The starting design was an antibody Fv modelled against the CS domain of Caenorhabditis elegans cysteine and histidine-rich domain-containing protein 1. Every structure and binding effect described here was predicted by computation rather than measured.

Target sequence: VSKFREDWFSSNGFVTINVYCRGALPETANIVSDGHTVRVSMKHGFGNASVDLDYDLWDEVIPEESRVVIGERKVEISLKQKHGTGWPRLK

Starting design: VH: QVQLQESGPGLVKPSQTLSLTCSFSGFSLSTEGYSAGWIRQPSGKGLEWLAHINRRDRKYYNPSLKSRLTISKDTSKNQVSLKITSVTAADTAVYFCARLRFGYFYFDSWGQGTLVTVSS VL: DIQMTQSTSSLSASVGDRVTITCRASQSIYGNLNWYQQKPGKAVKLLIYGTSNLQSGVPSRFSGSGSGTDYTLTISSLQQEDFATYFCQQSSSFPLTFGQGTKLEIK

Co-folded model of the target and the binder:
């Protein structure tokens, strides 16, 4: 269960997950994936804490074409869909 | 408690297909967040990840052997199988099945392994 | 592919010693490093995942640390049952790859 509130949507061949996490450190994000499961790791709290966000997704993604953008109020995870169809749910 | 048991042929002739089966108990292959996979170890050498299969039947192969590997799962029997085609002496190894946890992708339960020798 | 190197293939030590086993990745792996113990004729045992997380049932004398490309497994006070071969494994990218092992022997 995530510590943070999140929402998601799909558009333009991507599934986007918004994680409402303040204070995540830019450039500390790391994506680890086998193509169906994804872990996004990042630093928080001046680098003293780590956050792991784990997703056992509905369908396959392409990790090499996926991105994490850390903003002031949220972390945006953009996962490139391998199959560009709509998902009925995230997981 | 999770238990894994490999079953294999022991001896296989070159150019034949090697078939392995792994039976799980105390754990369902339908469990979210886990995959089943195969790792091998030639005598006196390191470990090599071969393949894994998740609960939704998605299959992932080591690219160096991908053309020769087939992983499959029978959820009703709680079994995972691996086939390796066109075997050579280089495929002689102890073969392990193991449970893989996604996230940090670690193998948290392993079978005892089964030796397969490829010999003419 | 990420190559994992355990520079020491064999290490001799006595019961009670502090032992450090090292593992180096060919590129940064961001803490995605797991440690395993293998004894002859036995199932491989997970010790540590994600650099420093001790697996349930593993004695607290085992610990892990590291960052970037350099990682270590430490046994704080070696016990008779700890004589085994130890493997690191990276999970930063596929294919998953293992070090060649470090055999820990009785001195």
């Amino acid at each position: 269960v995530s510590k943070f509130r999140e929402d998601w949507f799909s558009s333009n061949g991507f599934v986007t997950i918004n994680v409402y996490c303040r204070g995540a450190l830019p450039e500390t994000a790391n994506i680890v994936s086998d193509g169906h499961t994804v872990r996004v790791s990042m630093k928080h709290g001046f680098g003293n804490a780590s956050v792991d966000l784990d997703y056992d997704l509905w369908d396959e993604v392409i990790p090499e074409e996926s991105r994490v953008v850390i903003g002031e109020r949220k972390v945006e995870i953009s996962l490139k869909q391998k199959h560009g169809t709509g998902w009925p749910r995230l997981k | 408690q999770v238990q894994l048991q490999e079953s294999g042929p022991g001896l296989v002739k070159p150019s034949q297909t090697l078939s392995l089966t792994c039976s799980f108990s105390g754990f369902s292959l339908s469990t979210e967040g886990y995959s089943a996979g195969w790792i091998r170890q030639p005598s006196g050498k390191g470990l090599e990840w071969l393949a894994h299969i998740n609960r939704r039947d998605r299959k992932y192969y080591n690219p160096s052997l991908k053309s020769r590997l087939t992983i499959s799962k029978d959820t009703s029997k709680n079994q995972v199988s691996l086939k390796i085609t066109s075997v050579t002496a280089a495929d002689t190894a102890v073969y392990f099945c193991a449970r893989l946890r996604f996230g940090y992708f670690y193998f948290d339960s392993w079978g005892q392994g089964t030796l397969v020798t490829v010999s003419s | 592919d990420i190559q994992m190197t355990q520079s020491t293939s064999s290490l001799s030590a006595s019961v009670g010693d502090r032992v450090t086993i090292t593992c180096r990745a060919s590129q940064s792996i961001y803490g995605n490093l797991n440690w395993y113990q293998q004894k002859p004729g036995k199932a491989v045992k997970l010790l540590i995942y994600g650099t420093s997380n001790l697996q349930s049932g593993v004695p607290s004398r085992f610990s892990g640390s590291g960052s970037g490309t350099d990682y270590t497994l430490t046994i704080s006070s070696l016990q008779q049952e700890d004589f085994a071969t130890y493997f690191c494994q990276q999970s930063s990218s596929f294919p998953l790859t293992f070090g060649q092992g470090t055999k820990l022997e009785i001195k």

Numbering runs sequentially along each chain, with binder residues marked VH or VL. CDR-H3 lay across the target's strands, where VH Phe105 rested on target Val32, Ser33 and Asp34, and VH Tyr104 on target Arg39 and Asp52. The arginine-rich CDR-H2 faced target His36 and the acidic stretch from Asp56 to Glu60, while VL reached target Asn30, Ser33, Asp34 and Arg39. This design was the first reference, meaning the best design so far, from which each variant was made and against which it was judged.

## Variant 1: VH 58

VH Arg58 to Lys shortened a side chain that lay against target His36 and formed salt bridges with target Asp59 and Glu60. The swap was expected to hurt and was dropped. Lysine kept the His36 and Glu60 contacts but lost Asp59, perhaps because an amine spans two carboxylates less readily than a guanidinium group. CDR-H1 also lost its packing and hydrogen bond with target Asp56.

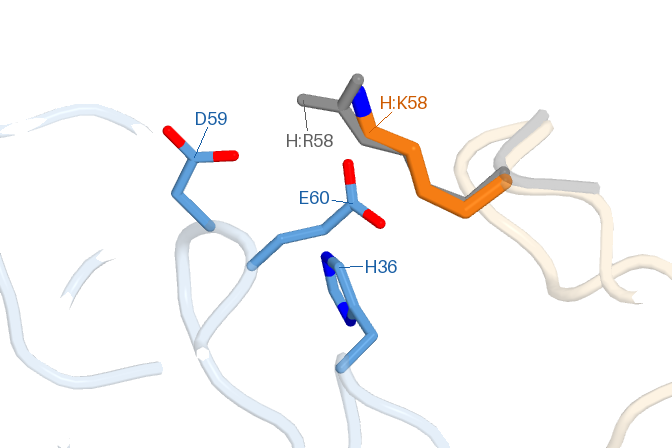
VH Arg58 (gray) to Lys (orange), with target His36, Asp59 and Glu60 in blue. Here and below, any dashes link polar atoms that lie close in one sampled model; the description keeps to bonds found in a majority of the models.

## Variant 2: VH 103 and 104

VH Gly103 to Ile was paired with VH Tyr104 to Gly. The glycine backbone had hydrogen-bonded to target Arg39, while the tyrosine leaned on that arginine and bonded to target Asp52. The predicted effect was strongly negative, and the reference stood. No reliable binding pose emerged, so loss of the ring and crowding by isoleucine remained only possible explanations.

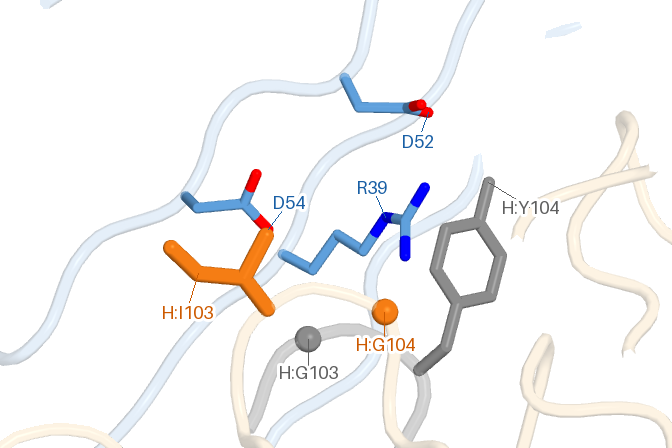
VH Gly103 to Ile and VH Tyr104 to Gly, near target Arg39, Asp52 and Asp54.

## Variant 3: VH 60

VH Tyr60 to Asn replaced a ring resting on target Asp34. This variant outperformed the reference in silico by a wide margin and replaced it. Asparagine hydrogen-bonded to the Asp34 backbone, suggesting that a short polar group suits this loop. The gain came despite lost contacts from CDR-H1 to target Asp56 and from VH Asn54 to target His36.

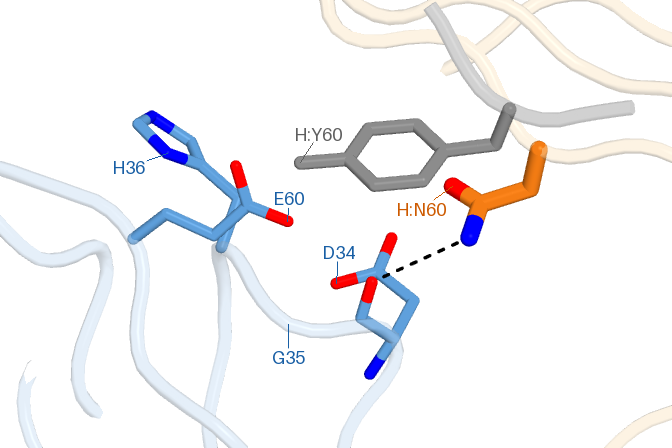
VH Tyr60 to Asn, beside target Asp34, Gly35, His36 and Glu60.

## Variant 4: VH 32 and 58

VH Glu32 to Gln came with VH Arg58 to Tyr. The glutamate had sat near the like charge of target Asp56, and the arginine by now touched only target His36. The pair probably underperformed in silico and was not kept. Glutamine hydrogen-bonded to Asp56, while tyrosine bonded to the target Asp34 backbone and covered that loop and target Glu60. These seemingly favorable contacts did not explain the result.

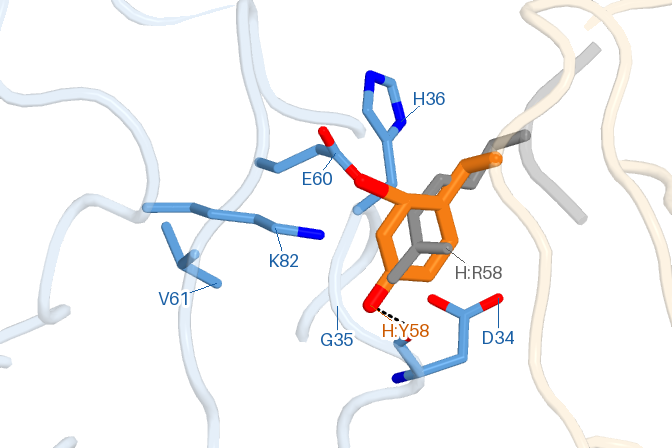
VH Arg58 to Tyr, with target residues including Asp34, Gly35, His36 and Glu60.

## Variant 5: VH 32 and 104

VH Glu32 to Ser removed the charge near target Asp56, and VH Tyr104 to Met replaced the ring on target Arg39 and Asp52. Together they were predicted to be highly deleterious and were discarded. Serine only grazed Asp56. Methionine still touched Arg39 but lost Asp52, and the hydrogen bonds from VH Gly103 and VL Asn32 to Arg39 disappeared. The tyrosine may organize this network, although its swap was not tested alone.

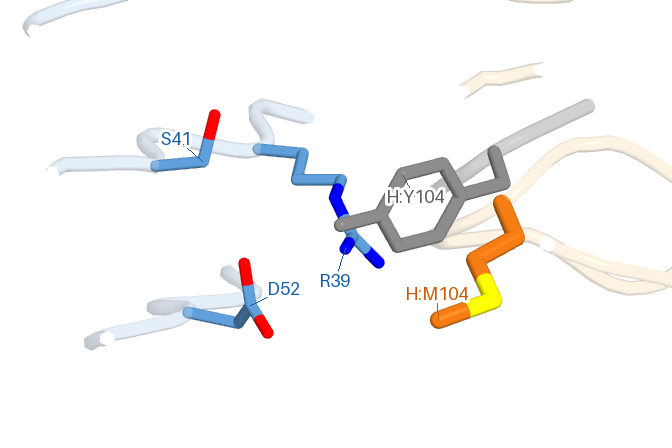
VH Tyr104 to Met, facing target Arg39, Ser41 and Asp52.

## Variant 6: VH 58

VH Arg58 to Asn put a small amide where arginine had rested on target His36. The swap was predicted to be neutral, so arginine stayed. Asparagine kept that contact and added a hydrogen bond to the histidine, possibly offset by loss of the salt bridge between VH Arg55 and target Asp56. In this background, a charge at VH 58 appeared dispensable.

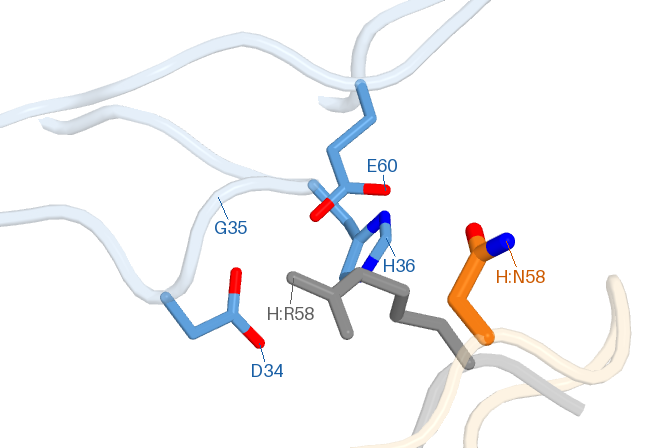
VH Arg58 to Asn, near target Asp34, Gly35, His36 and Glu60.

## Variant 7: VL 31 and 92

VL Gly31 to Leu was combined with VL Ser92 to Lys. The glycine had no consistent target contact, and the serine only brushed target Ile31 and Val32. The predicted effect was positive, and both swaps entered the reference. Lysine hydrogen-bonded to the Ile31 backbone, whereas leucine found no lasting partner. The longer reach of lysine was a plausible cause, but the two contributions could not be separated.

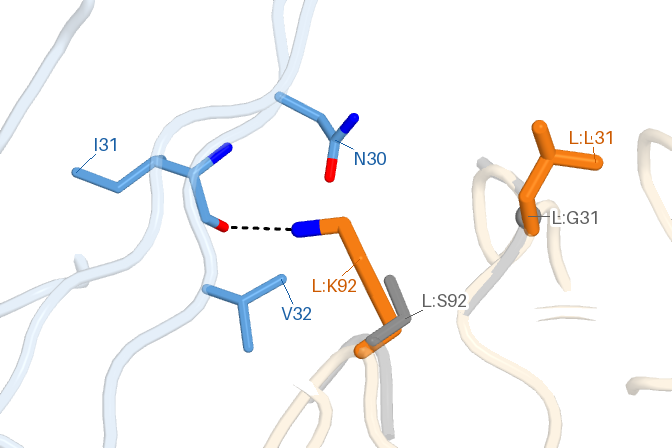
VL Ser92 to Lys and VL Gly31 to Leu, with target Asn30, Ile31 and Val32.

## Variant 8: VH 58 and VL 92

VH Arg58 to Tyr and VL Lys92 to Arg altered the residues touching target His36 and the target Ile31 backbone, respectively. The combination was expected to hurt and was set aside. Both contacts survived, and tyrosine also reached target Asp59 and Glu60. Some CDR-H1 contacts returned, but VH Asn60 lost its bond to target Asp34, VH Arg56 its salt bridge to target Asp56, and VL Tyr30 its contact with target Asn30. Those losses may have outweighed the gains.

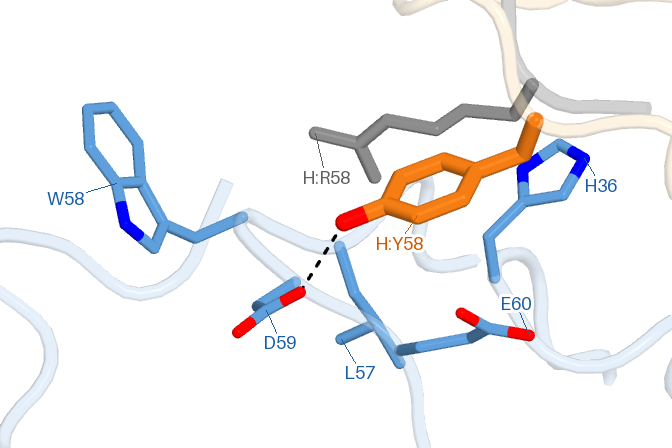
VH Arg58 to Tyr, beside target His36 and Leu57 through Glu60.

## Variant 9: VL 91

VL Ser91 to Ala removed the hydroxyl from a residue in marginal contact with target Val32. Little change was predicted, and serine was retained. Alanine was equally peripheral, suggesting that the hydroxyl contributed little.

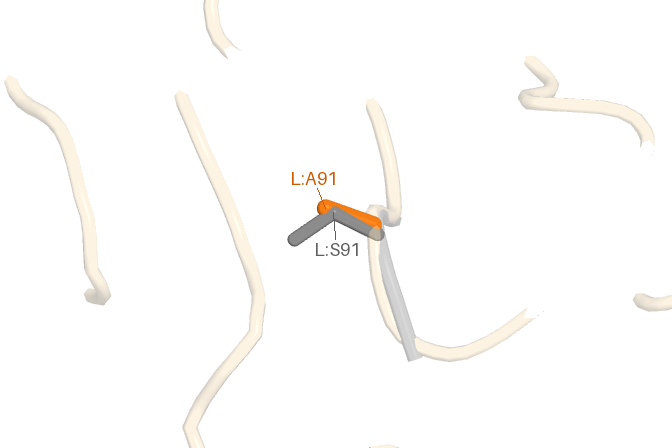
VL Ser91 to Ala, with no target residue near enough to be drawn.

## Variant 10: VH 60

VH Asn60 to Tyr restored the starting residue in place of the amide bonded to the target Asp34 backbone. The variant underperformed in silico, so asparagine remained. Tyrosine again lay on Asp34 without that hydrogen bond, supporting in a second background the inference that this loop prefers a compact polar partner.

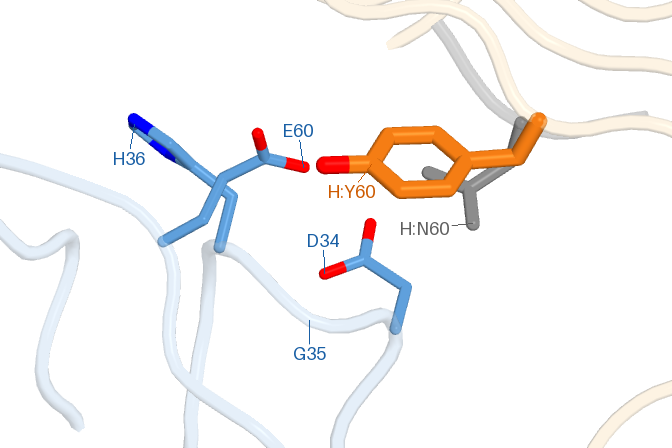
VH Asn60 to Tyr, next to target Asp34, Gly35, His36 and Glu60.

## Variant 11: VH 102

VH Phe102 to Ala removed a ring lying on target Thr37, Asp54 and Asp56. Predicted to be beneficial, the swap was carried into the reference. Alanine touched only Thr37. A nonpolar ring can screen carboxylates from water without offering hydrogen bonds in return, so uncovering the two aspartates may have been worth more than the lost packing.

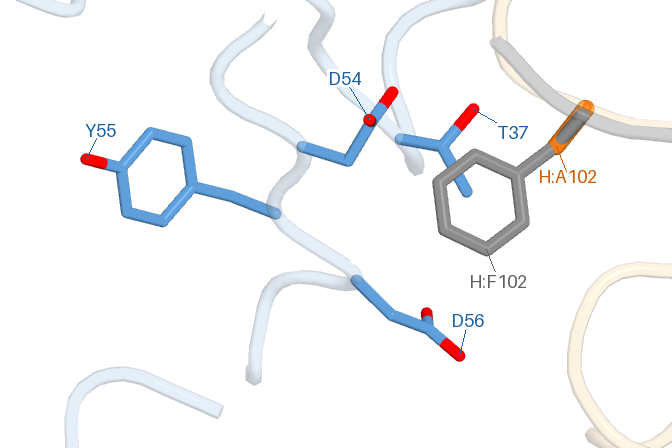
VH Phe102 to Ala, with target Thr37, Asp54, Tyr55 and Asp56.

## Variant 12: VH 105

VH Phe105 to Asn exchanged the ring on target Val32, Ser33 and Asp34 for an amide. This was expected to hurt severely, and phenylalanine stayed. Asparagine scarcely reached Val32, and the hydrogen bonds from VL Asn32 to target Asn30 and from VL Lys92 to target Ile31 were lost. The ring probably supplied nonpolar packing that also helped seat VL.

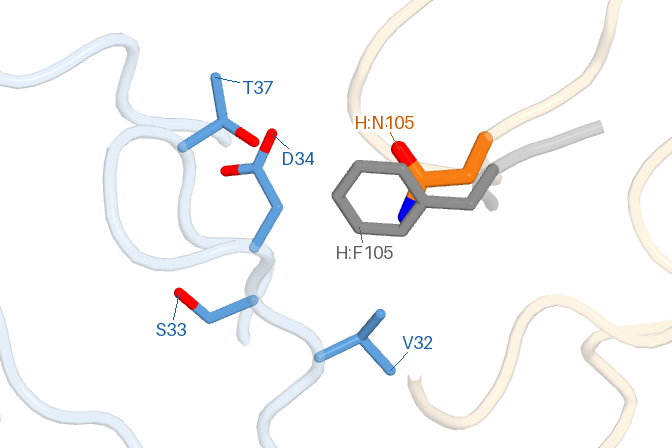
VH Phe105 to Asn, near target Val32, Ser33, Asp34 and Thr37.

## Variant 13: VH 56 and VL 32

VH Arg56 to Trp accompanied VL Asn32 to His. The arginine had hydrogen-bonded to the target Leu57 backbone, and the asparagine to target Asn30 and Arg39. The variant greatly underperformed in silico and was rejected. It could not be placed on the target with confidence. Rigid rings may have disrupted these polar contacts, but neither swap could be singled out.

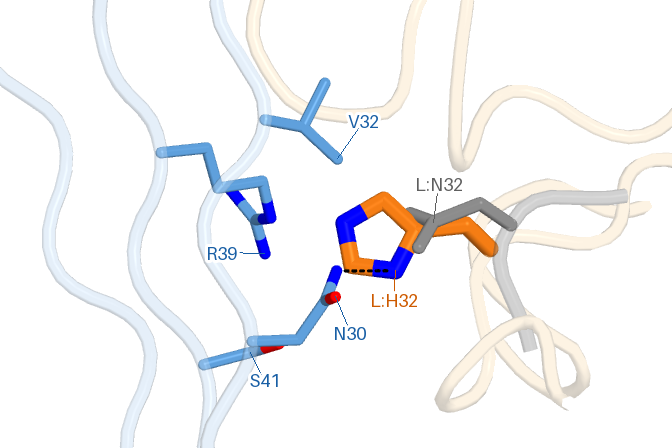
VL Asn32 to His, with target Asn30, Val32, Arg39 and Ser41.

## Variant 14: VL 32

VL Asn32 to Glu introduced a negative charge where the amide had bonded to target Asn30 and Arg39. The predicted effect was negligible, leaving the reference unchanged. Glutamate kept the Asn30 bond, touched target Val32 and formed a salt bridge with Arg39. The cost of partly burying a charge may have cancelled these gains.

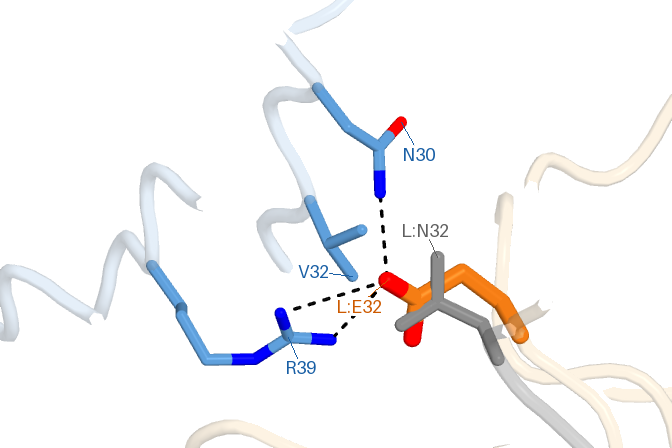
VL Asn32 to Glu, facing target Asn30, Val32 and Arg39.

## Variant 15: VL 92

VL Lys92 to Trp replaced the residue bonded to the target Ile31 backbone. It was predicted to be neutral and was not adopted. Tryptophan gave up that bond and lay against target Asn30 and Val32, while VL Tyr30 lost contact with Asn30 and several VH contacts shifted. Packing apparently compensated for the hydrogen bond.

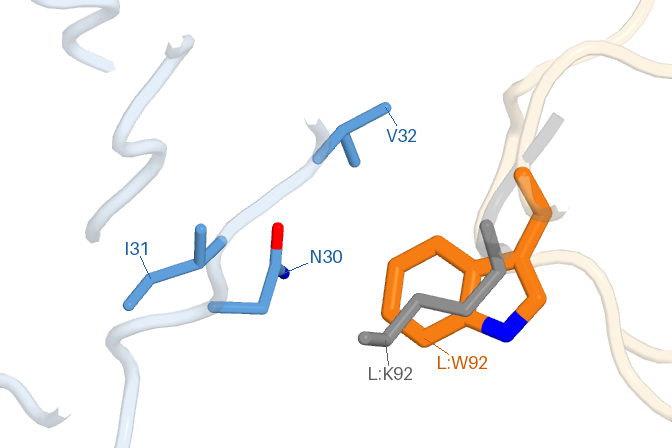
VL Lys92 to Trp, beside target Asn30, Ile31 and Val32.

## The resulting design and the target's preferences

Variant 11 was the best overall, carrying VH Tyr60 to Asn, VH Phe102 to Ala, VL Gly31 to Leu and VL Ser92 to Lys. It far outperformed the starting design in silico, and its interface was modelled with confidence.

Final design: VH: QVQLQESGPGLVKPSQTLSLTCSFSGFSLSTEGYSAGWIRQPSGKGLEWLAHINRRDRKNYNPSLKSRLTISKDTSKNQVSLKITSVTAADTAVYFCARLRAGYFYFDSWGQGTLVTVSS VL: DIQMTQSTSSLSASVGDRVTITCRASQSIYLNLNWYQQKPGKAVKLLIYGTSNLQSGVPSRFSGSGSGTDYTLTISSLQQEDFATYFCQQSKSFPLTFGQGTKLEIK

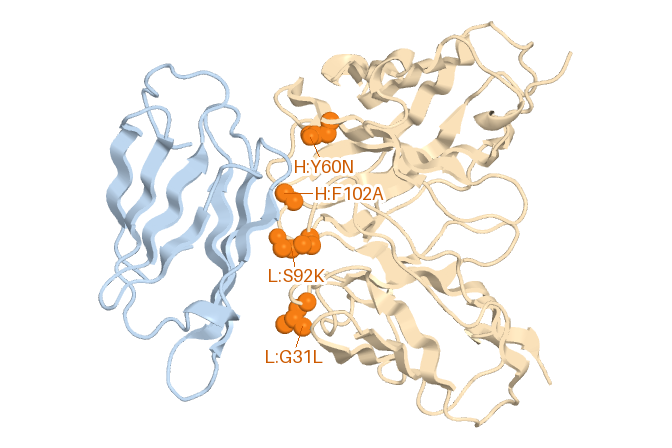
The final complex, with the target in pale blue, the binder in pale orange and side chains that differ from the start as orange spheres.

The predictions favored an interface centered on two CDR-H3 rings: VH Phe105 over target Val32 through Asp34, and VH Tyr104 against target Arg39 and Asp52, although the evidence for the tyrosine came only from paired swaps. Around them, the VH Gly103 backbone and either Asn or Glu at VL 32 held target Arg39, and VH Arg56 bonded to the target Leu57 backbone. At VL 92, Lys and Trp served about equally.

Elsewhere, smaller side chains were favored: Asn at VH 60 to bond with the target Asp34 backbone, and Ala at VH 102 beside target Asp54 and Asp56. VH 58 accepted Arg or Asn, whereas Lys and the pairs containing Tyr appeared less suitable. The predictions argued against removing the central rings, introducing Trp at VH 56 together with His at VL 32, or covering the target's aspartates with aromatic residues at VH 60 and VH 102.